The target was a flowering-plant protein with a helical domain of the bifunctional inhibitor/lipid transfer/seed storage family. Its site was largely helical, and a 90-residue minibinder faced it with its second and third helices.

Target sequence: MSKVDAGLNARQCKEERRLSVGACSSVLHGNPTPQCCYRIRVAHVECVCPVITPQLVAFIDVPRLIRIVQGCGRRVPRHFKCGSITTP

Starting binder: MEEVVKALKSLLKAFKASPAGFSDSQYKELLGLQKALKAIAKAYGKDKKIKRLIREFLRTYEELVTAMFDHVEEERRRRAGKKKGGKKKR

Computed backbone of the complex, before any changes:
Amino acid sequence: MSKVDAGLNARQCKEERRLSVGACSSVLHGNPTPQCCYRIRVAHVECVCPVITPQLVAFIDVPRLIRIVQGCGRRVPRHFKCGSITTP
Amino acid sequence: MEEVVKALKSLLKAFKASPAGFSDSQYKELLGLQKALKAIAKAYGKDKKIKRLIREFLRTYEELVTAMFDHVEEERRRRAGKKKGGKKKR
């Protein structure tokens, strides 16, 4: 299946989030896998940021998450607001 | 570790039954289970039975977080629709 069409609709964002969570759940107790890093590099912020609520942030190690994202080769802008997270 | 996995499965069942009813205490319980997972993996991560239970935990966790994301998106879209569909009458 080739994705030559522009934009991500709600169904596509839902699937992207599912795949990202599945690929990256191992970071709870270890380093990100290559598949996790791939998902981090291709993730669309418009699919992720709107679902980041204060309740969800309460059980996320945000400083560690930012280090993981950077280590996977994705730039994290300073002072970037992603839902309830603001990067330093 | 078996008890940690069972507790997480109970949280998943509770969230699926009533996403809006998932309480602050249940979110705190989830955090506690994450901490327990990390500690058990550090202490016993090479044990074959523990490895299997960790994988089971991670699969359950994946399903729960995905459901939480979907619920938040669903609620966000519903609120956006309600604001546009204002109704007034005397």
């Amino acid at each position: 299946m080739s994705k030559v069409d522009a934009g991500l609709n709600a169904r596509q964002c839902k699937e992207e989030r599912r795949l990202s969570v599945g690929a990256c759940s191992s970071v709870l107790h270890g380093n990100p896998t290559p598949q996790c890093c791939y998902r981090i590099r291709v993730a669309h912020v418009e699919c992720v940021c709107p679902v980041i609520t204060p309740q969800l942030v309460a059980f996320i190690d945000v400083p560690r998450l930012i280090r993981i994202v950077q280590g996977c080769g994705r730039r994290v802008p300073r002072h970037f607001k992603c839902g309830s997270i603001t990067t330093p | 570790m078996e008890e940690v996995v069972k507790a997480l499965k109970s949280l998943l069942k509770a969230f699926k039954a009533s996403p809006a009813g998932f309480s602050d205490s249940q979110y705190k319980e989830l955090l506690g289970l994450q901490k327990a997972l990390k500690a058990i993996a550090k202490a016993y991560g090479k044990d074959k039975k523990i490895k299997r239970l960790i994988r089971e935990f991670l699969r359950t966790y994946e399903e729960l977080v995905t459901a939480m994301f979907d619920h938040v998106e669903e609620e966000r879209r519903r609120r956006a629709g309600k604001k546009k569909g204002g109704k007034k009458k005397r």

On the target, the site ran from basic Lys14, Arg17 and Arg18 past Val21 and Ser25 to Leu28 and His29, alongside hydrophobic Val51, Leu56 and Phe59. All structures and effects on binding were computed by structure prediction, not measured. Each trial made swaps in the best binder so far, called the reference.

## Trial 1

L37D, M68Q and D70L replaced binder residues touching the target's Leu28, Leu56 and Phe59, and Lys14, respectively. The binder was predicted to hold on far more loosely than the reference. No reliable pose emerged, perhaps because two hydrophobic contacts had turned polar.

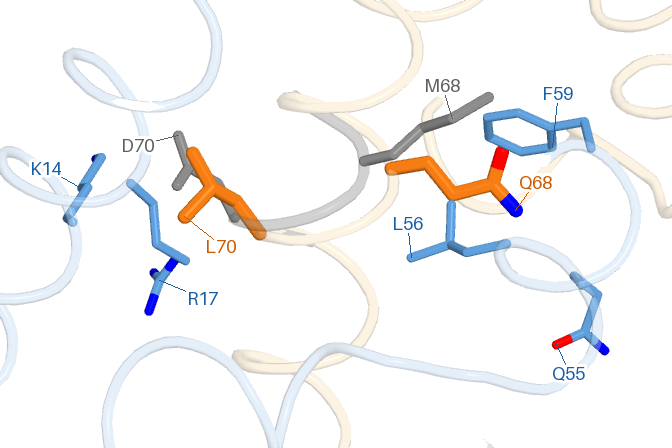
M68Q and D70L on the earlier pose near target Lys14, Leu56 and Phe59, with old side chains gray, new ones orange and target residues blue. Here and below, any dashes link polar atoms that lie close in one sampled model; the text counts only contacts that most of the models share.

## Trial 2

L30E and D70K changed a leucine against the target's Phe59 and an aspartate against its Lys14. Together they sharply reduced predicted binding. The model could not place the binder confidently; an acid beside an aromatic ring and a lysine among basic residues were both plausible causes.

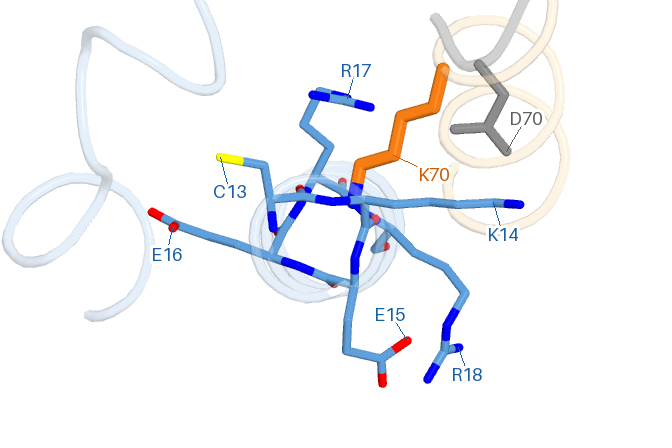
D70K on the earlier pose near target Lys14, Arg17 and Arg18.

## Trial 3

L58Y and E62M altered contacts with the target's Ser25, Ser26 and Leu28, and its Val21 and Gly22, respectively. Predicted affinity fell. Tyr58 met target Leu28 and His29, and Met62 reached Cys24, but the binder shifted and its Leu37, Ala41 and Val65 lost contacts. The new side chains may not have fitted the original arrangement.

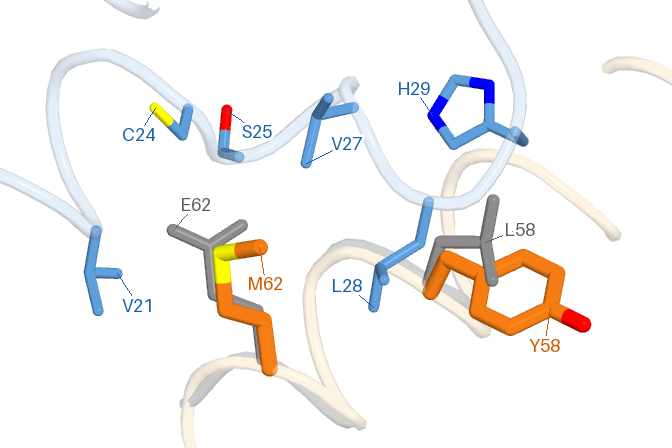
L58Y and E62M near target Val21, Ser25, Leu28 and His29, with the old binder laid onto the new pose.

## Trial 4

L30A, F69R and R76K replaced residues on the target's Phe59, its Arg17, Val21, Val51 and Leu56 cluster, and its Pro50, respectively. The set was predicted to strongly disfavor complex formation. The pose became uncertain, possibly because Arg69 brought positive charge to a mostly hydrophobic patch beside target Arg17.

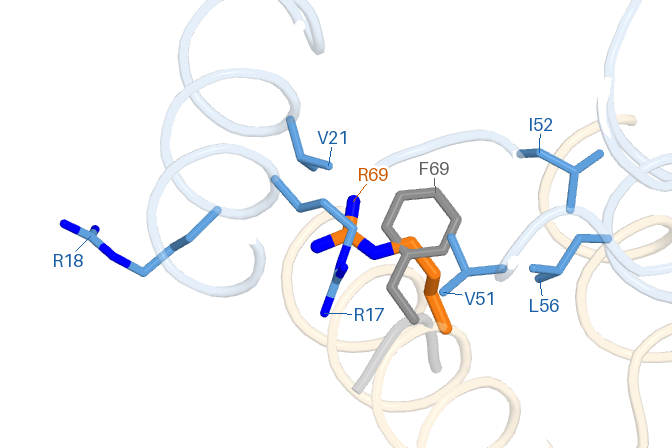
F69R on the earlier pose near target Arg17, Val21, Val51 and Leu56.

## Trial 5

Q34E and D70N exchanged amides and acids. The binder's Gln34 had touched target Leu28 and hydrogen-bonded to the Phe59 backbone, while Asp70 had touched Lys14. The predicted hold was much looser, with no dependable pose. Glutamate lacks glutamine's hydrogen-bond donor, and asparagine lacks the charge suited to lysine; either could have mattered.

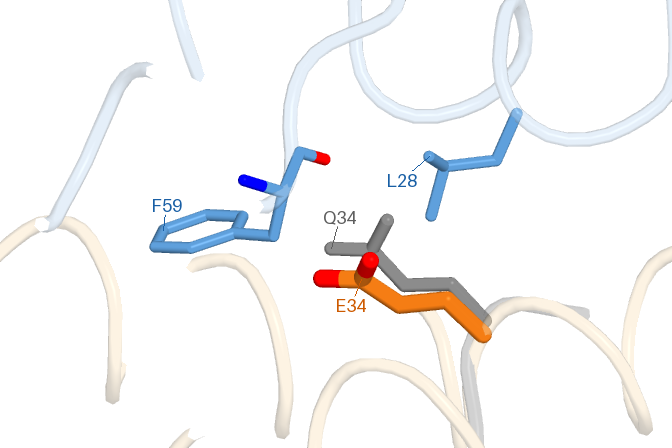
Q34E on the earlier pose near target Leu28 and Phe59.

## Trial 6

Y61W enlarged a ring on the target's Leu28, and F69L shrank the residue against its Arg17, Val21, Val51 and Leu56. The pair boosted predicted binding and became the reference. Trp61 stayed on Leu28, while Leu69 kept Arg17 and Val51. A broader ring or a less crowded fit might have helped.

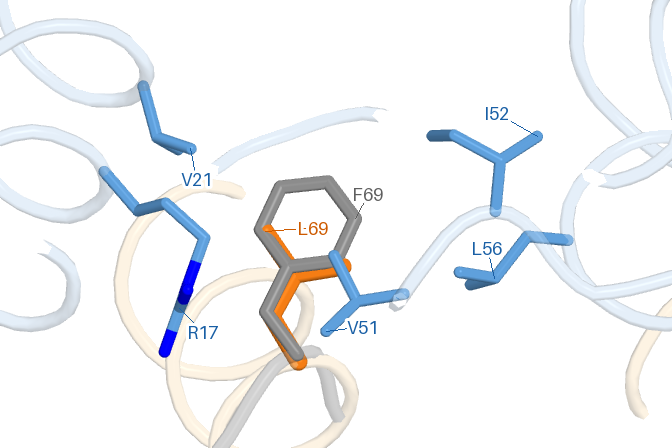
F69L near target Arg17, Val21, Val51 and Leu56.

## Trial 7

L58H changed the leucine on target Ser25 and Leu28, and K88R changed a loop residue without steady contact. Computed affinity dropped. His58 hydrogen-bonded to target His29 but left Leu28, and the binder's Leu37 and Ile54 lost His29. The new bond apparently did not repay the lost packing.

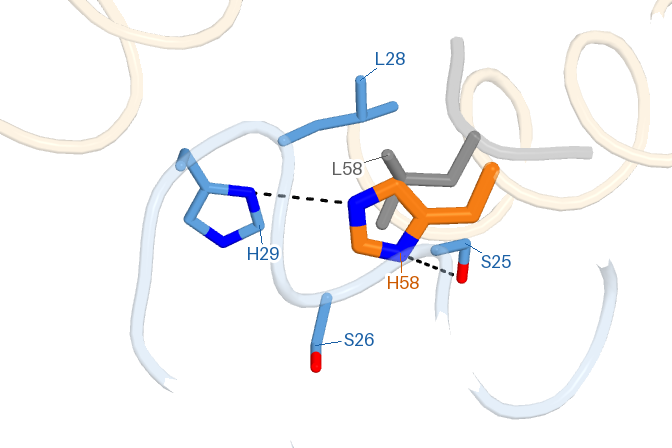
L58H near target Ser25, Leu28 and His29.

## Trial 8

L30W, R76F and K88Y put aromatics at positions touching target Phe59, Pro50 and nothing steadily, respectively. Complex formation was predicted to be much less favorable. Phe76 kept Pro50, but Trp30 only grazed Phe59, and the binder's Gln34 lost its backbone hydrogen bond. Tryptophan may have been too bulky there.

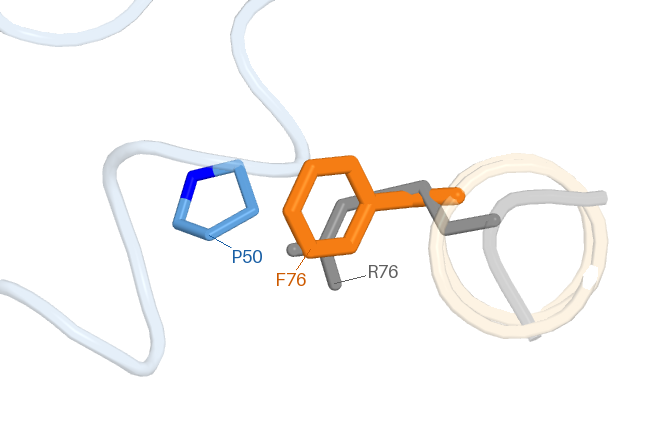
R76F beside target Pro50.

## Trial 9

L31R replaced a leucine on target Phe59, and E73R a glutamate that by now only brushed Ala10, Arg17 and Val51. The modelled binder held on more loosely. Arg31 kept Phe59 and hydrogen-bonded to the target's Ala58 backbone, but Arg73 sat near its Arg17, suggesting repulsion.

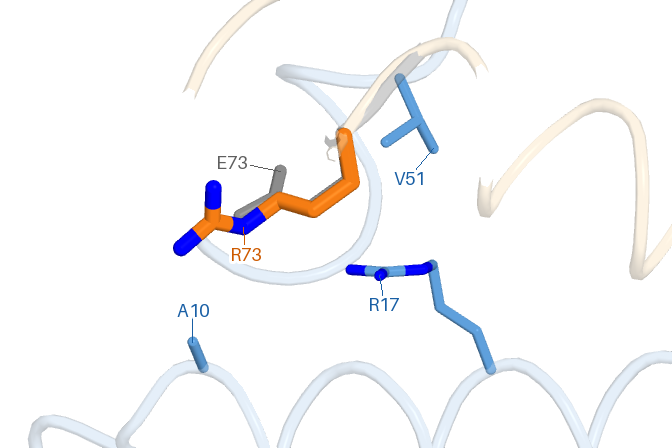
E73R near target Ala10, Arg17 and Val51.

## Trial 10

A41E changed the alanine on target His29, and L69F restored phenylalanine against Arg17 and Val51. Predicted binding was greatly reduced. Glu41 still touched His29 and Phe69 regained target Val21 and Leu56, yet the binder's Gln34 lost its hydrogen bond. The extra bulk may have disturbed the fit.

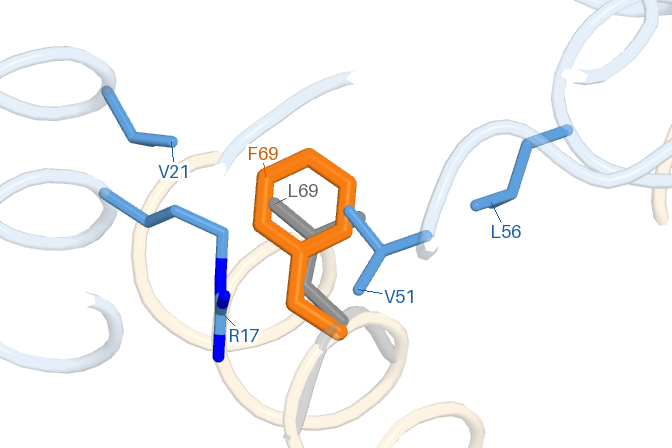
L69F near target Arg17, Val21, Val51 and Leu56.

## Trial 11

S10N changed a residue without steady contact, Q34M the one bridging target Leu28 and the Phe59 backbone, and V72A the one on Val51 and Thr53. Predicted affinity held about level, and the reference stayed. Met34 merely skimmed Leu28 and Ala72 kept only Val51, so the lost contacts seemed dispensable in this combination.

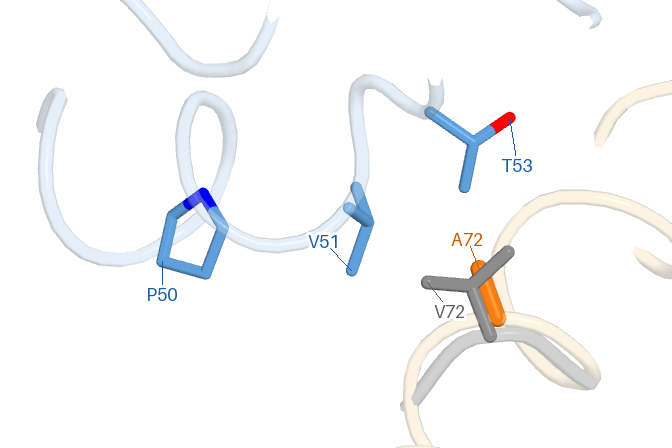
V72A near target Pro50, Val51 and Thr53.

## Trial 12

E62M and M68L replaced residues on the target's Val21 and Gly22, and its Leu56 and Phe59, respectively. The model strongly disfavored the resulting complex. Met62 touched Val21 and Ser25, while Leu68 kept only Phe59. Branched leucine probably lacked methionine's reach, though losing the glutamate could also have hurt.

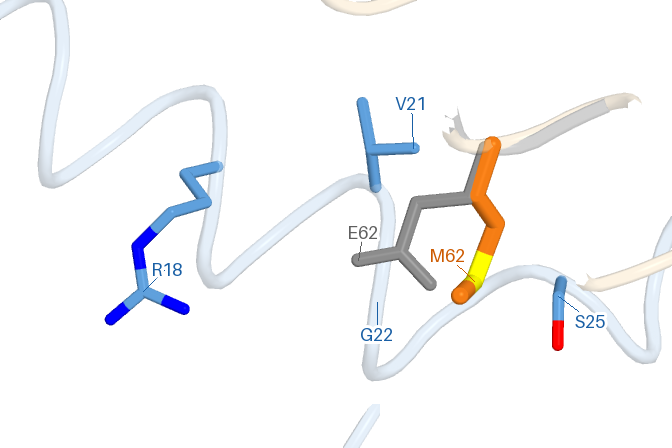
E62M near target Val21, Gly22 and Ser25.

## Trial 13

L8M, L31K and A41S changed a non-contacting residue, a leucine on target Phe59 and the alanine on His29. The binder was predicted to hold on more tightly, and became the reference. Lys31 still lay against Phe59, Ser41 hydrogen-bonded to His29, and the binder's Glu62 gained a hydrogen bond to target Ser25. These polar links plausibly contributed.

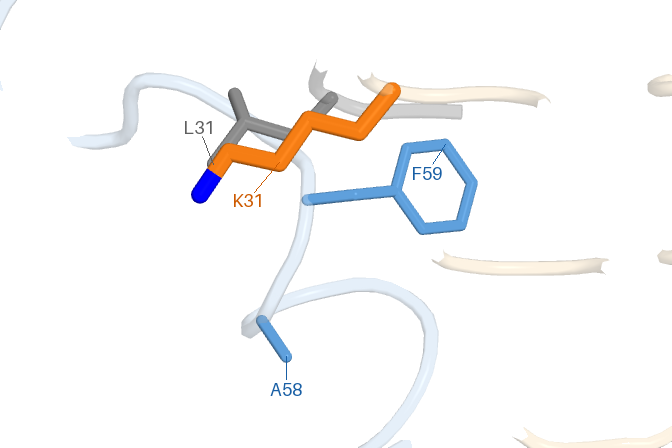
L31K near target Ala58 and Phe59.

## Trial 14

L58V shortened the residue on target Ser25, Leu28 and His29, and E62D the one touching Val21 and Gly22 and bonded to Ser25. This cut predicted binding severely. Val58 hardly reached its partners and Asp62 kept only Val21, suggesting that length mattered even with similar chemistry.

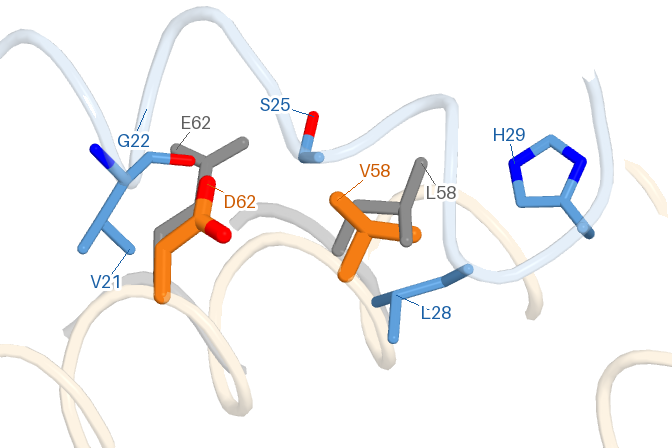
L58V and E62D near target Val21, Ser25, Leu28 and His29.

## Trial 15

V72A trimmed the valine on target Val51 and Thr53, alongside K82L, which changed a residue with no steady contact. Predicted affinity rose, and both swaps entered the reference. Ala72 kept Val51, and the binder's Val65 gained target Phe59. The helix may have settled closer, but V72A had also appeared in the neutral trial 11, so credit remained unclear.

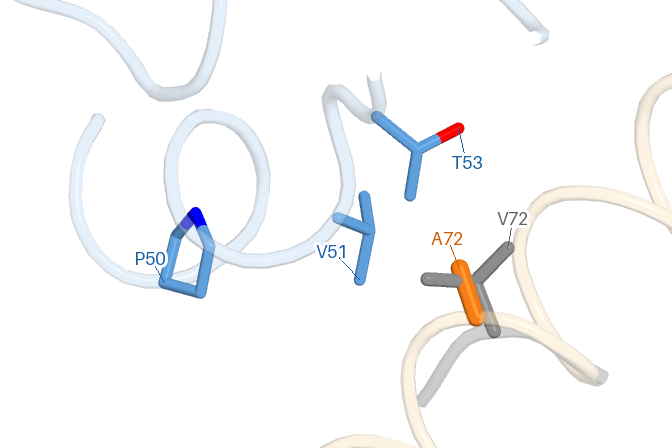
V72A beside target Pro50, Val51 and Thr53.

## Trial 16

Q34F, T66R and R77I replaced the binder's contact with target Leu28 and the Phe59 backbone, its contact with Arg18, and a faint one with Ala10. The prediction turned heavily against complex formation. Phe34 touched Leu28 and Phe59 without the hydrogen bond, and Ile77 had no steady partner. Arg66 bonded to the Arg18 backbone but brought like charges together, a likely cost.

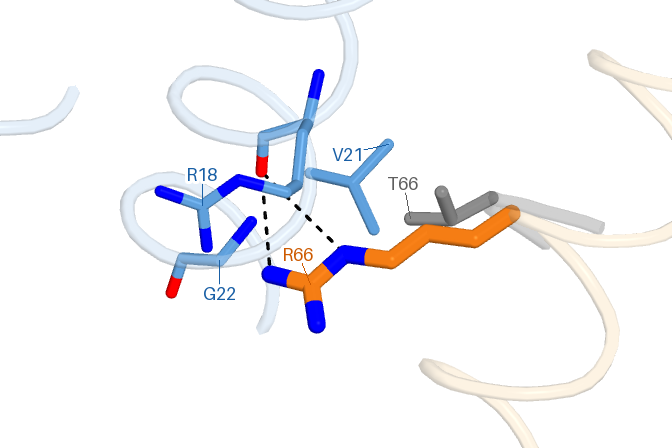
T66R near target Arg18, Val21 and Gly22.

## Trial 17

S41G removed the hydroxyl bonded to target His29, and F57E replaced a ring that only grazed Leu28. The predicted grip was far weaker, with no trustworthy pose. Besides the lost bond, a flexible glycine or the missing ring might have destabilized the binder's helices.

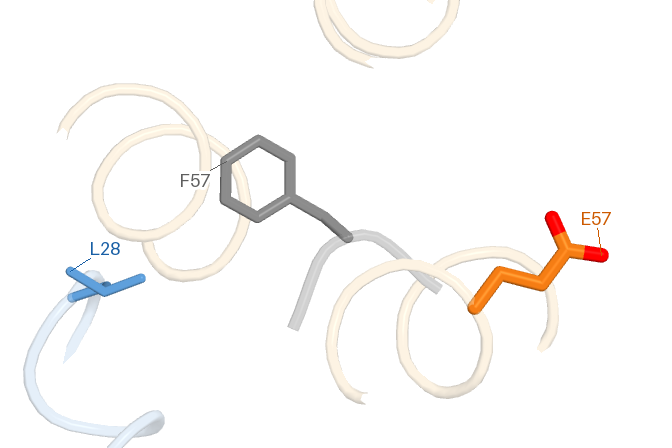
F57E on the earlier pose near target Leu28.

## Trial 18

L69A and A72K changed the leucine on target Arg17, Val51 and Leu56 and the alanine on Val51. Predicted binding dropped steeply, and no convincing pose formed. The swaps probably stripped hydrophobic cover from Val51 while putting a charge beside it.

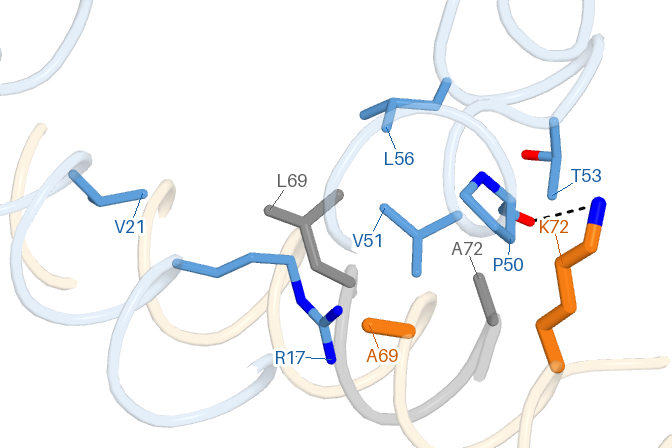
L69A and A72K on the earlier pose near target Arg17, Val51 and Leu56.

## What the predictions favored

The best design came from trial 15. It carried L8M, L31K, A41S, Y61W, F69L, V72A and K82L, and had a confident modelled interface and far better predicted binding than the start.

Final binder: MEEVVKAMKSLLKAFKASPAGFSDSQYKELKGLQKALKAISKAYGKDKKIKRLIREFLRTWEELVTAMLDHAEEERRRRAGLKKGGKKKR

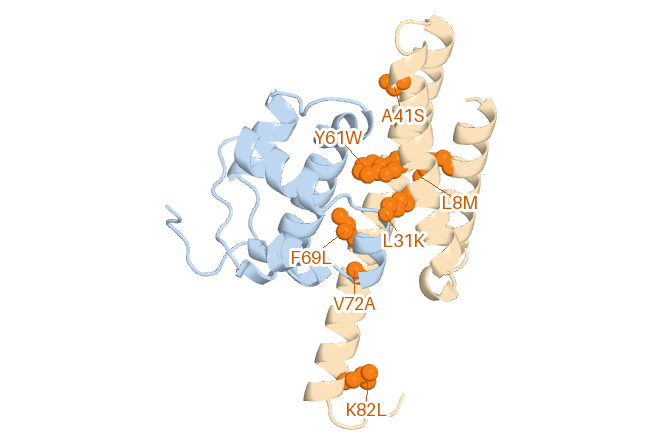
The final complex, with the target pale blue, the binder pale orange and side chains differing from the start as orange spheres.

Swaps always came in groups, so single-position preferences remained inferences. The predictions favored well-fitted hydrophobic binder residues: Tyr27, Leu30 and Met68 on target Phe59; Leu37, Leu58 and Trp61 around Leu28; and Leu69 with a small Ala72 on Val51. Among polar binder residues, they favored Ser41 for target His29, a full-length Glu62 for Ser25, and Asp70 beside Lys14 and in a salt bridge with Arg17. The binder's Gln34 bonded to the Phe59 backbone, although methionine was tolerated in one combination, and position 31 accepted lysine.

The predictions argued against positive charge facing the target's Lys14, Arg17 and Arg18, against charged residues at binder positions 30, 37 and 69, and against shortening or enlarging Leu58 and Leu69.